Q: The target is a DUF892 family protein from the Asgard group, possibly a single domain of it: MARRDNPVYNMLNLALANSLNHMQFYLDAANAVETPKIKALLMVLAEAEEELAEKIEDMMITGIVDEVSEAAGIHLEEPDETPFDLAREDSDPRIFICNKALRQEANGFSFYRSIAIRAKSDVVRSLFTYFAHFKTEQIRKIRRICDTF

The starting binder is a nanobody, numbered sequentially: QVQLQESGGGLVQAGGSLRLSCAASGGTQGLRGMGWFRQAPGKEREFVAASRLRSDKTYYADSVRGRFTISRDNAKNTVYLEMNSLKPEDTAVYYCAALVLIKSSREYGLLALFWGQGTQVTVSS

The predicted pose of the binder on its target:
């Protein structure tokens, strides 16, 4: 029946839920915004979350965690989490969305990094280093667009 | 809850072929992928092949790559495993597996792996 006693499975389900919820958030936000550059950014962020979710599903069905190999040699850099122009956050919808996305990705980075640091298993440590790195890439995408406002 | 029914196992001579089927029914909402695992006596269950339901992606264990082919019929929620050039070391119980995304009243999805009852494949010398 189900694999209730596999701790890697439980950890993968945690990451999968995170990616699916973030994907849905970005899709919903993209449908609600009018600014073309922001809509495009949100769609790119959603697509990246969908791709990660597909990789996690593949790990779960095959029992193979190829991304563990990709995590070898990753040196996690602290992402730039500096908020965009807080004085304008309540009055400029572009700044509001940019900061909301940034806060979500920054929280995700911290969460995944803390799991990786505390992991007793090399597999769990490598997986969550990989997931934390993914969040640094999402933050980089946000900064590239949102620094222009 | 999804139910999985395997068929197609049997006895075959080395070098021969078999085709396994696995049909998923009941609770197939959220079905994301299907695949095959096998377990020889005294060994742990090992991955054989898998197919995603909404893409062309397929996956194979190295021990079967080039000899086995997984395919699917999405209308029937059925996956097939064509096994060619069979070897005695392929002898095992073959289990169908289904990967199902289970939604709860909370906003998080939960992915679960379900198993069939298994079908015996025996490859004689």
């Amino acid at each position: 029946m189900a694999r209730r006693d596999n701790p890697v499975y439980n950890m993968l389900n945690l990451a999968l839920a995170n990616s699916l919820n973030h994907m849905q958030f970005y899709l919903d936000a993209a449908n609600a915004v009018e600014t073309p550059k922001i809509k495009a950014l949100l769609m790119v962020l959603a697509e990246a979350e969908e791709e990660l979710a597909e990789k996690i599903e593949d790990m779960m069905i095959t029992g193979i965690v190829d991304e563990v190999s990709e995590a070898a040699g990753i040196h996690l850099e602290e992402p730039d989490e500096t908020p965009f122009d807080l004085a304008r956050e309540d009055s400029d919808p572009r700044i509001f969305i940019c900061n909301k996305a940034l806060r979500q990705e920054a929280n995700g980075f911290s969460f995944y990094r803390s799991i990786a640091i505390r992991a007793k298993s090399d597999v769990v440590r490598s997986l969550f280093t990989y997931f934390a790195h993914f969040k640094t890439e999402q933050i980089r995408k946000i900064r590239r667009i949102c620094d222009t406002f | 809850q999804v139910q999985l029914q395997e068929s197609g196992g049997g006895l075959v001579q080395a070098g021969g072929s078999l085709r396994l089927s696995c049909a998923a029914s009941g609770g197939t909402q959220g079905l994301r992928g299907m695949g095959w695992f096998r377990q020889a006596p005294g060994k742990e269950r090992e991955f054989v092949a898998a197919s995603r339901l909404r893409s062309d992606k397929t996956y194979y264990a190295d021990s079967v790559r080039g000899r086995f082919t997984i395919s699917r019929d999405n209308a029937k929620n059925t996956v097939y495993l064509e096994m060619n050039s069979l070897k005695p070391e392929d002898t095992a119980v073959y289990y169908c597996a289904a990967l199902v995304l289970i939604k709860s009243s909370r906003e998080y999805g939960l992915l679960a792996l379900f198993w069939g009852q298994g079908t015996q494949v025996t490859v004689s010398s």

How does it sit?

A: All structures and binding changes here are computed predictions, unchecked by measurement. The binder's Arg32 and Arg52 form salt bridges with target Glu57, and Arg52 also reaches Asp58, to which binder Tyr59 hydrogen-bonds. In the CDR3 loop, Leu99 covers target Met60 and Ile61, Leu101 meets Leu20, Leu113 meets Tyr9, and the Leu111 backbone hydrogen-bonds to Asn13.

Q: What do Y108I and L110Y do in CDR3?

A: The mutant comes out ahead in the prediction and becomes the best design so far. Ile108 grazes target Asn21, as tyrosine did, plus Ala17. Tyr110 takes over leucine's contact with Asn13, while binder Arg52 loses target Glu54. These contacts do not explain the gain.

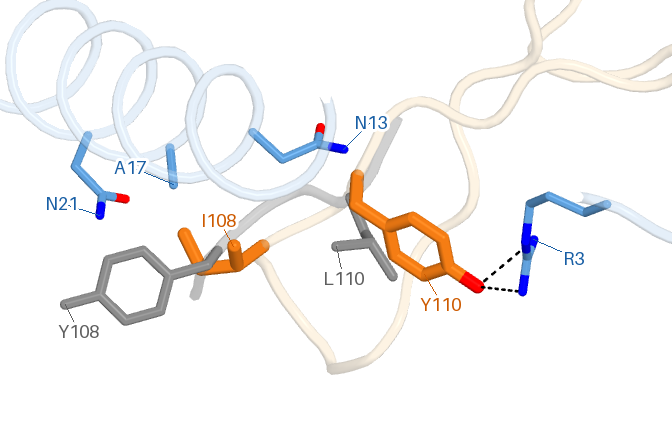
Y108I and L110Y near target Asn13, Ala17 and Asn21, with old side chains gray, new ones orange and target residues blue. The close-ups each come from a single predicted structure, whose polar contacts are dashed; the description keeps to bonds found in a majority of the models.

Q: What about G33V, R52K and I108Y?

A: The predicted effect is strongly negative, with no reliable pose. Valine may crowd the place where CDR1's Gly33 brushed target Ile61, or lysine may fail to span Glu57 and Asp58 as arginine did. Position 108 merely reverts.

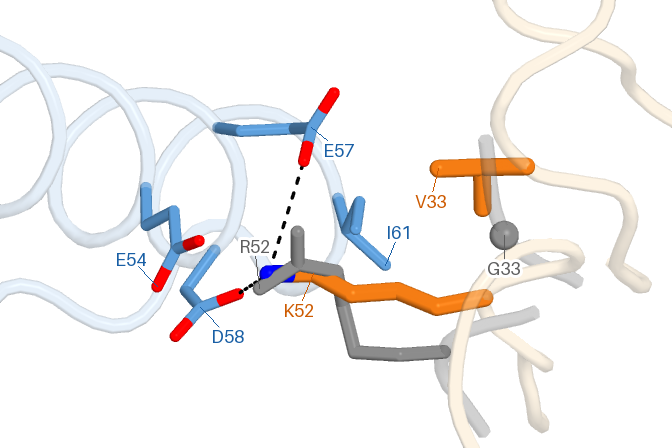
R52K and G33V with target Glu54, Glu57, Asp58 and Ile61.

Q: And A112S?

A: The prediction is essentially unchanged, so alanine stays. It rested against target Arg3, whereas serine only skims Arg4, suggesting that this CDR3 contact matters little.

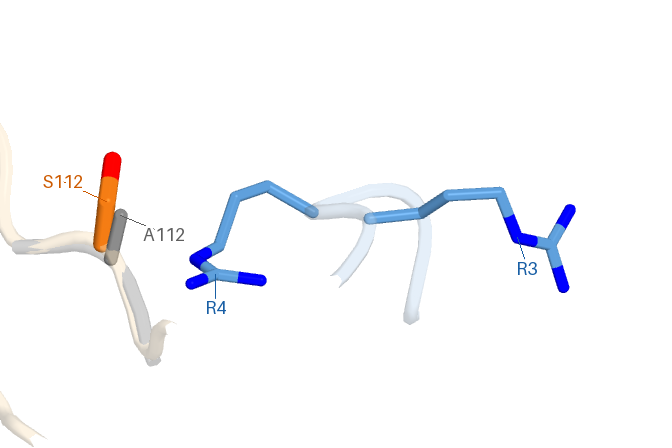
A112S beside target Arg3 and Arg4.

Q: How do Y110F and L113F fare?

A: They come out behind in the prediction. Phe110 still meets target Asn13 but lacks the hydroxyl. The larger Phe113 leaves Tyr9 for Arg3, Met60 and Ile61. Either replacement could be responsible.

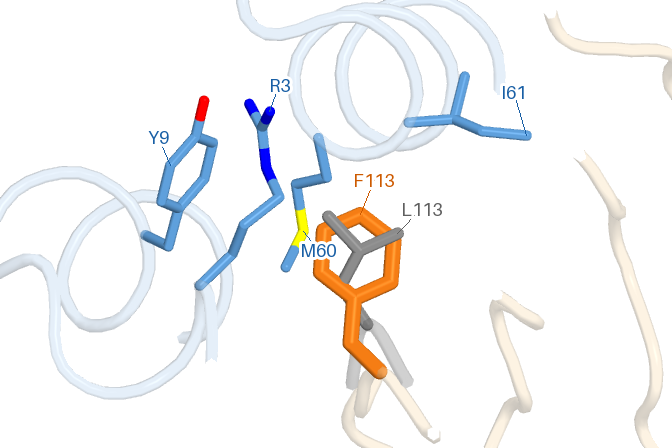
L113F among target Arg3, Tyr9, Met60 and Ile61.

Q: What follows from A50K, K57D and L113H?

A: The predicted effect is neutral, and none is kept. The binder sits differently. In CDR2, Lys50 trades contact with target Ile61 for a salt bridge to Asp58, while binder Asp57 gives up lysine's bridge to that residue. His113 leaves Tyr9 and hydrogen-bonds to target Glu57. Gains and losses may cancel.

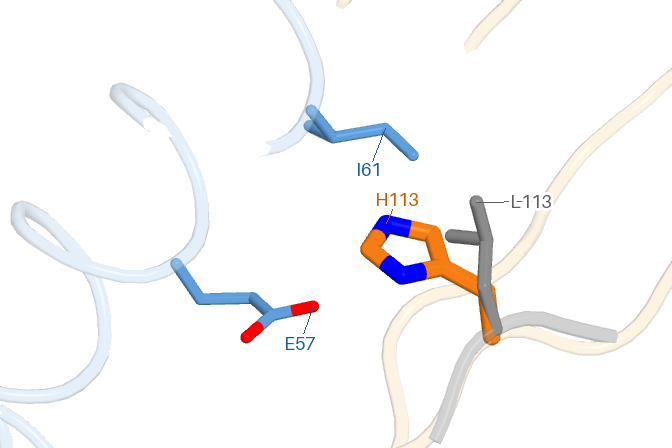
L113H near target Glu57 and Ile61, with the old binder laid onto the new pose.

Q: What does G109P do?

A: Its predicted effect is positive, giving a new best design so far. Glycine had no stable contact, whereas the proline ring lies against target Leu20. It probably helps by covering that nonpolar side chain, and may also stiffen CDR3.

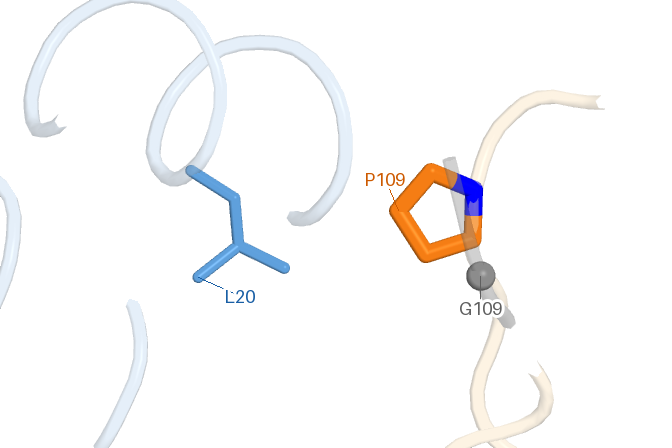
G109P beside target Leu20.

Q: And Y59K with L111M?

A: This mutant falls behind in the prediction. Lys59 turns tyrosine's hydrogen bond to target Asp58 into a salt bridge but loses Thr62. Met111 reproduces leucine's contacts, so the missing aromatic ring in CDR2 is the likelier cost.

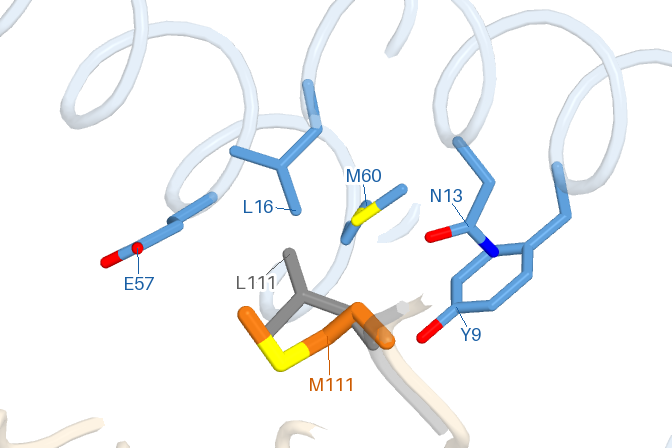
L111M with target Asn13, Leu16, Glu57 and Met60.

Q: What happens with I108E and L111A?

A: The pair comes out ahead in the prediction and is carried forward. Glu108 hydrogen-bonds to the amide of target Asn21, where isoleucine only brushed Ala17. Ala111 sheds contacts with Leu16, Glu57 and Met60 but retains the backbone bond to Asn13. Binder Leu101 gains target Leu20 and Pro109 gains Ala17, so the loop may settle better, though neither replacement is isolated.

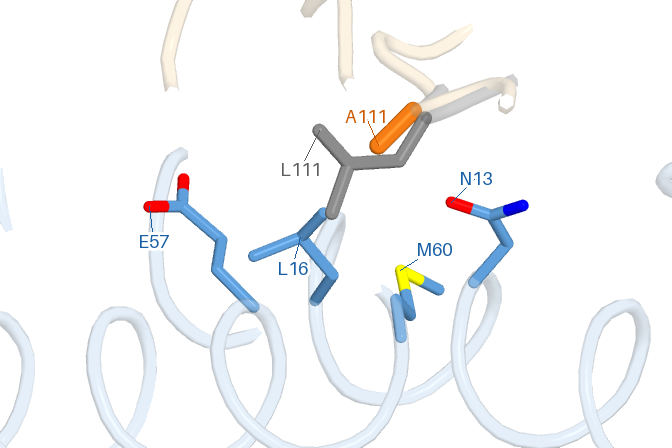
L111A with target Asn13, Leu16, Glu57 and Met60.

Q: How about L101W and Y110L?

A: The predicted effect is negative. Trp101 stays on target Leu20 and adds a hydrogen bond to Glu57, while Leu110 still meets Asn13. But the pose shifts, perhaps to fit the bulky indole. Binder Arg32 stops lying against Glu57, and Glu108 loses its bond to Asn21.

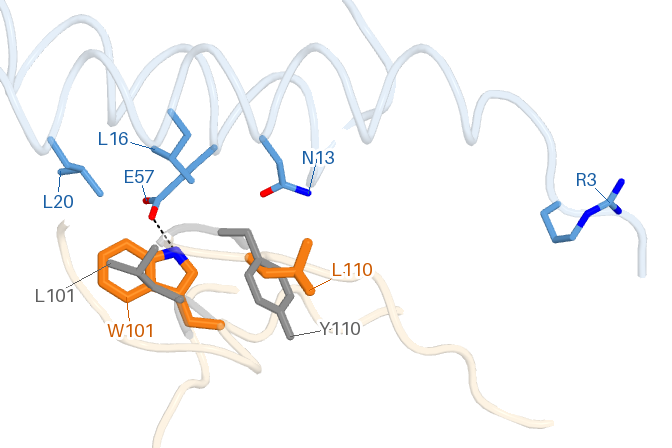
L101W and Y110L near target Asn13, Leu20 and Glu57.

Q: And P109L with L113F?

A: They come out far behind in the prediction. Leu109 holds target Leu20 but loses Ala17, and binder Glu108 and Tyr110 lose Asn21 and Asn13. Phe113 adds contact with target Arg3 and a backbone hydrogen bond to Tyr9, apparently too little to compensate. Proline may have been holding its neighbours in place.

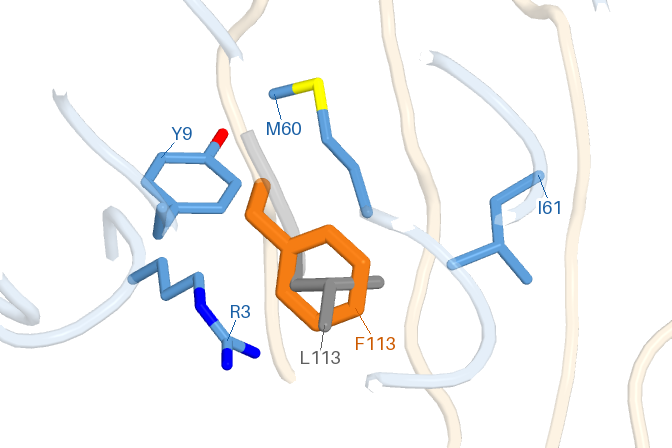
L113F among target Arg3, Tyr9, Met60 and Ile61.

Q: What do L101N and I102T do?

A: Their predicted effect is sharply negative. The short, polar Asn101 hardly reaches target Leu20, which leucine covered. Position 102 has no lasting target contact either way, so uncovering Leu20 is the plausible cause, though an effect on loop shape is possible.

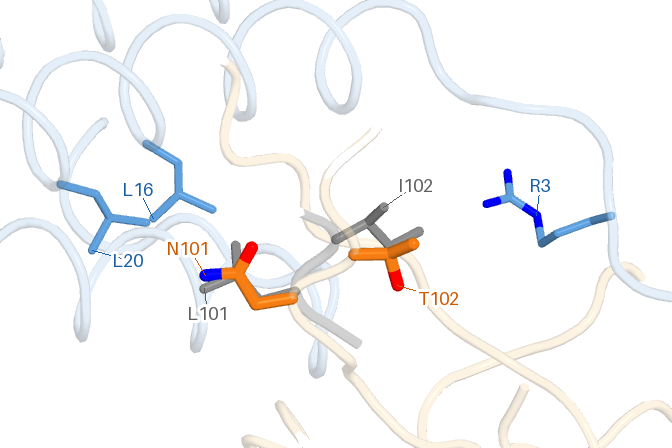
L101N and I102T near target Leu16 and Leu20.

Q: What about E108T, P109R and L113F?

A: The mutant comes out behind in the prediction. Thr108 only grazes target Ala17, losing glutamate's bond to Asn21. Arg109 retains Leu20 but not Ala17, and binder Tyr110 again leaves Asn13. Phe113 stays on Tyr9 and adds Arg4. The loosened stretch from 108 to 110 may explain the decline.

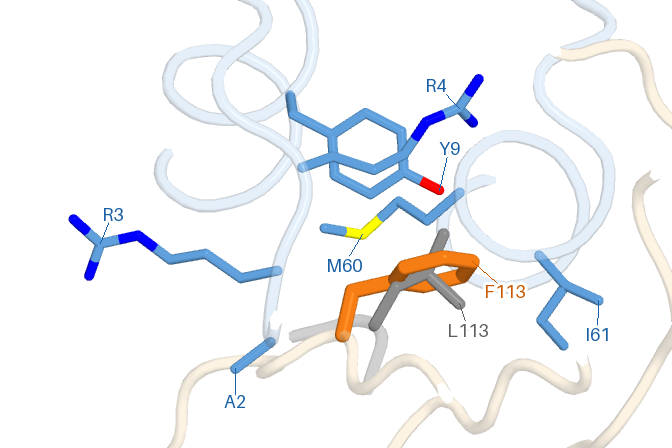
L113F near target Arg3, Arg4 and Tyr9.

Q: And Y59H, P109S and A111H?

A: The prediction puts them far behind. His59 preserves tyrosine's contacts, and His111 adds target Leu16, Met60 and a hydrogen bond to Glu57. Ser109, however, loses Ala17 and Leu20, and binder Leu101, Glu108 and Tyr110 lose their partners too. Removing proline or enlarging position 111 could each unseat the loop.

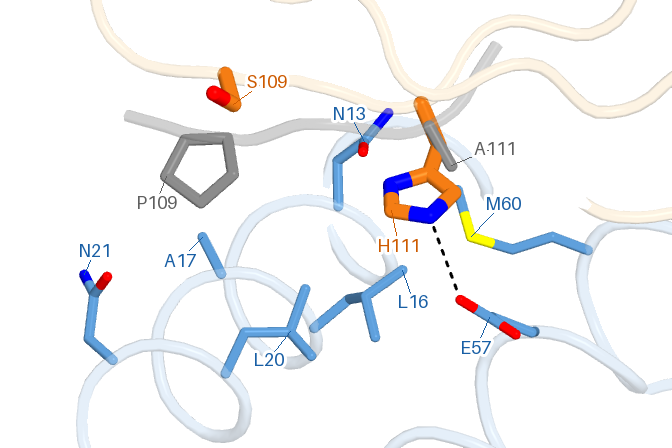
A111H and P109S with target Asn13, Leu16, Ala17, Leu20 and Glu57.

Q: What does L113K do alone?

A: The predicted effect is strongly negative, and the binder cannot be placed reliably. Leucine lay against target Tyr9. Lysine brings positive charge to a largely nonpolar spot near target Arg3, which probably suits it poorly.

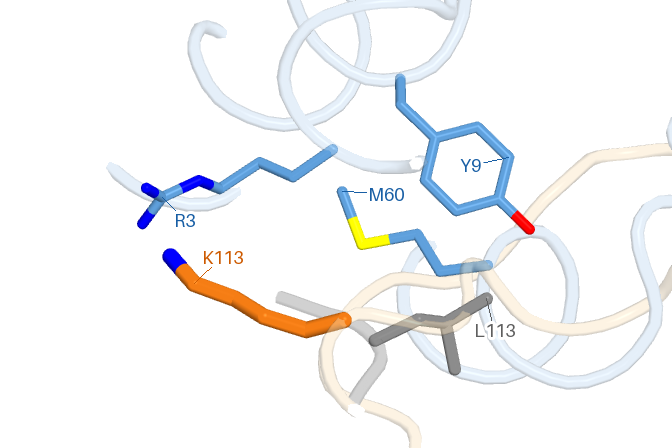
L113K near target Arg3, Tyr9 and Met60, with the mutant laid onto the earlier design's pose.

Q: How do R32D, R52Y and P109I fare?

A: They land far behind in the prediction, without a dependable pose. Both arginines that bridged to target Glu57 are gone, and Asp32 would bring like charge toward that acidic patch. This probably matters, though the proline on Ala17 and Leu20 is lost too.

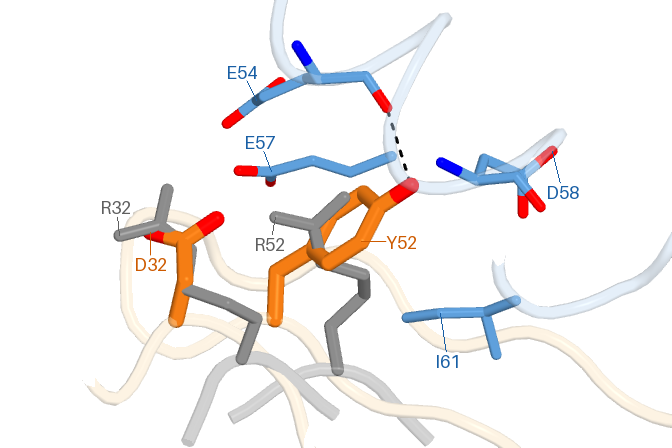
R52Y and R32D with target Glu54, Glu57, Asp58 and Ile61.

Q: What about L101R, I102L and A112S?

A: The predicted effect is positive, making this the best design so far. Arg101 keeps leucine's contact with target Leu20 and adds a salt bridge to Glu57, as suits a long nonpolar stem with a charged tip. Binder Pro109 also gains Asn21. Positions 102 and 112 make no stable contact before or after, so arginine is the likeliest contributor.

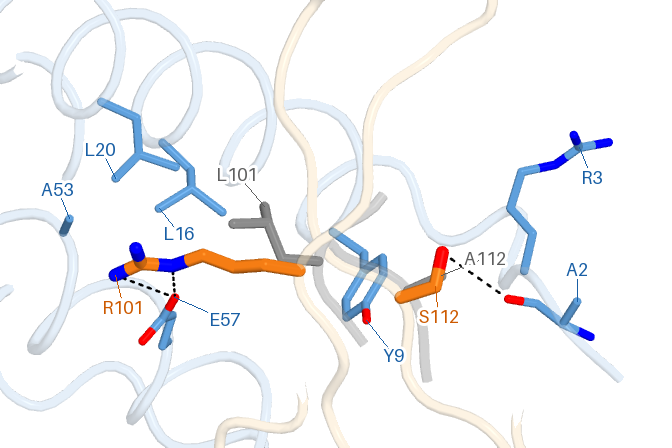
L101R and A112S with target Arg3, Tyr9, Leu20 and Glu57.

Q: And A50G, A111R and F114G?

A: These come out behind in the prediction, and the pose shifts. Arg111 loses the backbone bond to target Asn13 and sits near the like-charged Arg4. Gly114 gives up phenylalanine's contact with Ala2, and Gly50 a faint one with Ile61. Binder Arg101 also leaves Leu20. Repulsion and lost nonpolar contact may both contribute.

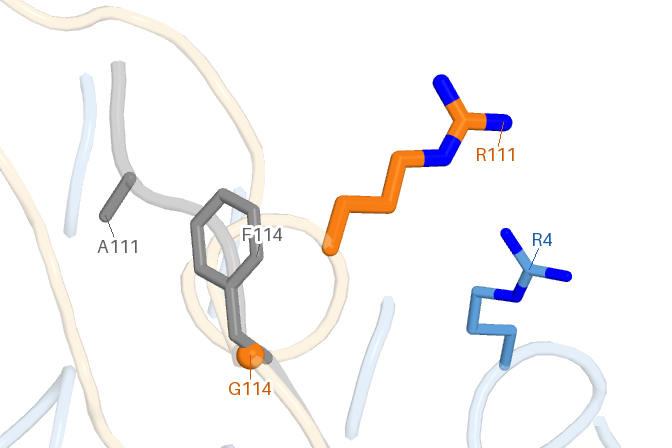
A111R and F114G with target Arg4, the old binder laid onto the new pose.

Q: What do Y59I and Y110N do?

A: Their predicted effect is negative. Ile59 still touches target Asp58 and Thr62 but has no hydroxyl to bond with Asp58. Asn110 stays on Asn13, yet binder Glu108 and Pro109 lose Asn21. New contacts from framework Phe37 to target Ile61 and Thr62 apparently do not offset this.

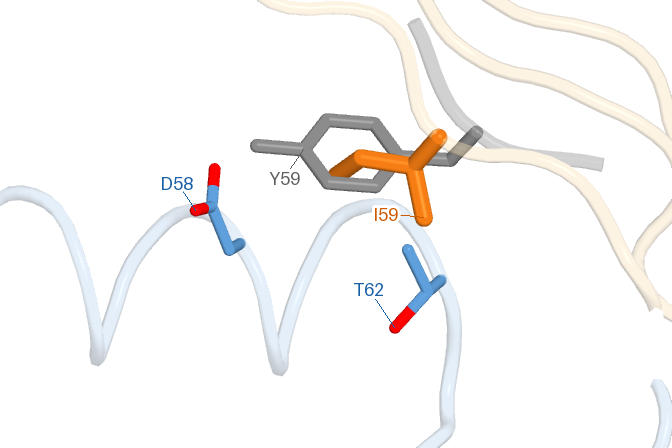
Y59I beside target Asp58 and Thr62.

Q: Which design is best overall?

A: The one carrying L101R, I102L, Y108E, G109P, L110Y, L111A and A112S, all in CDR3. It comes out far ahead of the start in the prediction, with a confidently modelled interface.

Its sequence is: QVQLQESGGGLVQAGGSLRLSCAASGGTQGLRGMGWFRQAPGKEREFVAASRLRSDKTYYADSVRGRFTISRDNAKNTVYLEMNSLKPEDTAVYYCAALVRLKSSREEPYASLFWGQGTQVTVSS

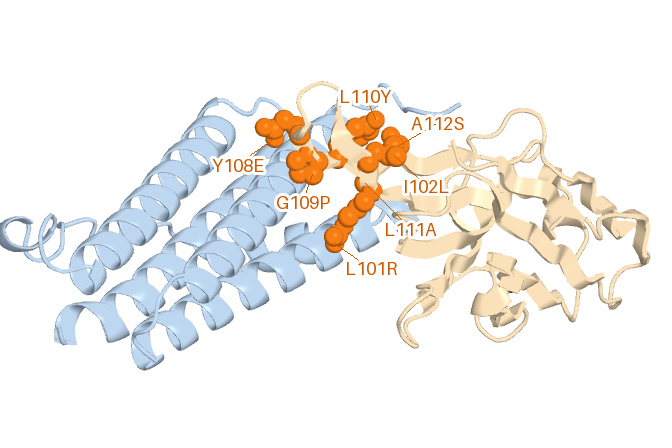
The final complex, target pale blue and binder pale orange, with side chains that differ from the start as orange spheres.

Q: What does this target want from a binder?

A: The predictions favor arginines at binder positions 32, 52 and 101 around the target's acidic Glu54, Glu57 and Asp58. Binder Tyr59 bonds to Asp58 while covering Thr62, and Leu99 covers Met60 and Ile61. Target Leu20 favors nonpolar contact from Pro109 and the stem of Arg101. Target Asn21 suits a hydrogen-bond acceptor such as Glu108, while Asn13 is met by Tyr110 and the backbone at 111, where alanine suffices.

The predictions disfavor lysine at 113. Less certainly, since these came with other replacements, they disfavor removing Pro109 or the arginines, phenylalanine at 113, a short polar residue at 101, and positive charge at 111 near target Arg4. Added contacts tend not to help when they displace CDR3 from Asn13, Leu20 and Asn21.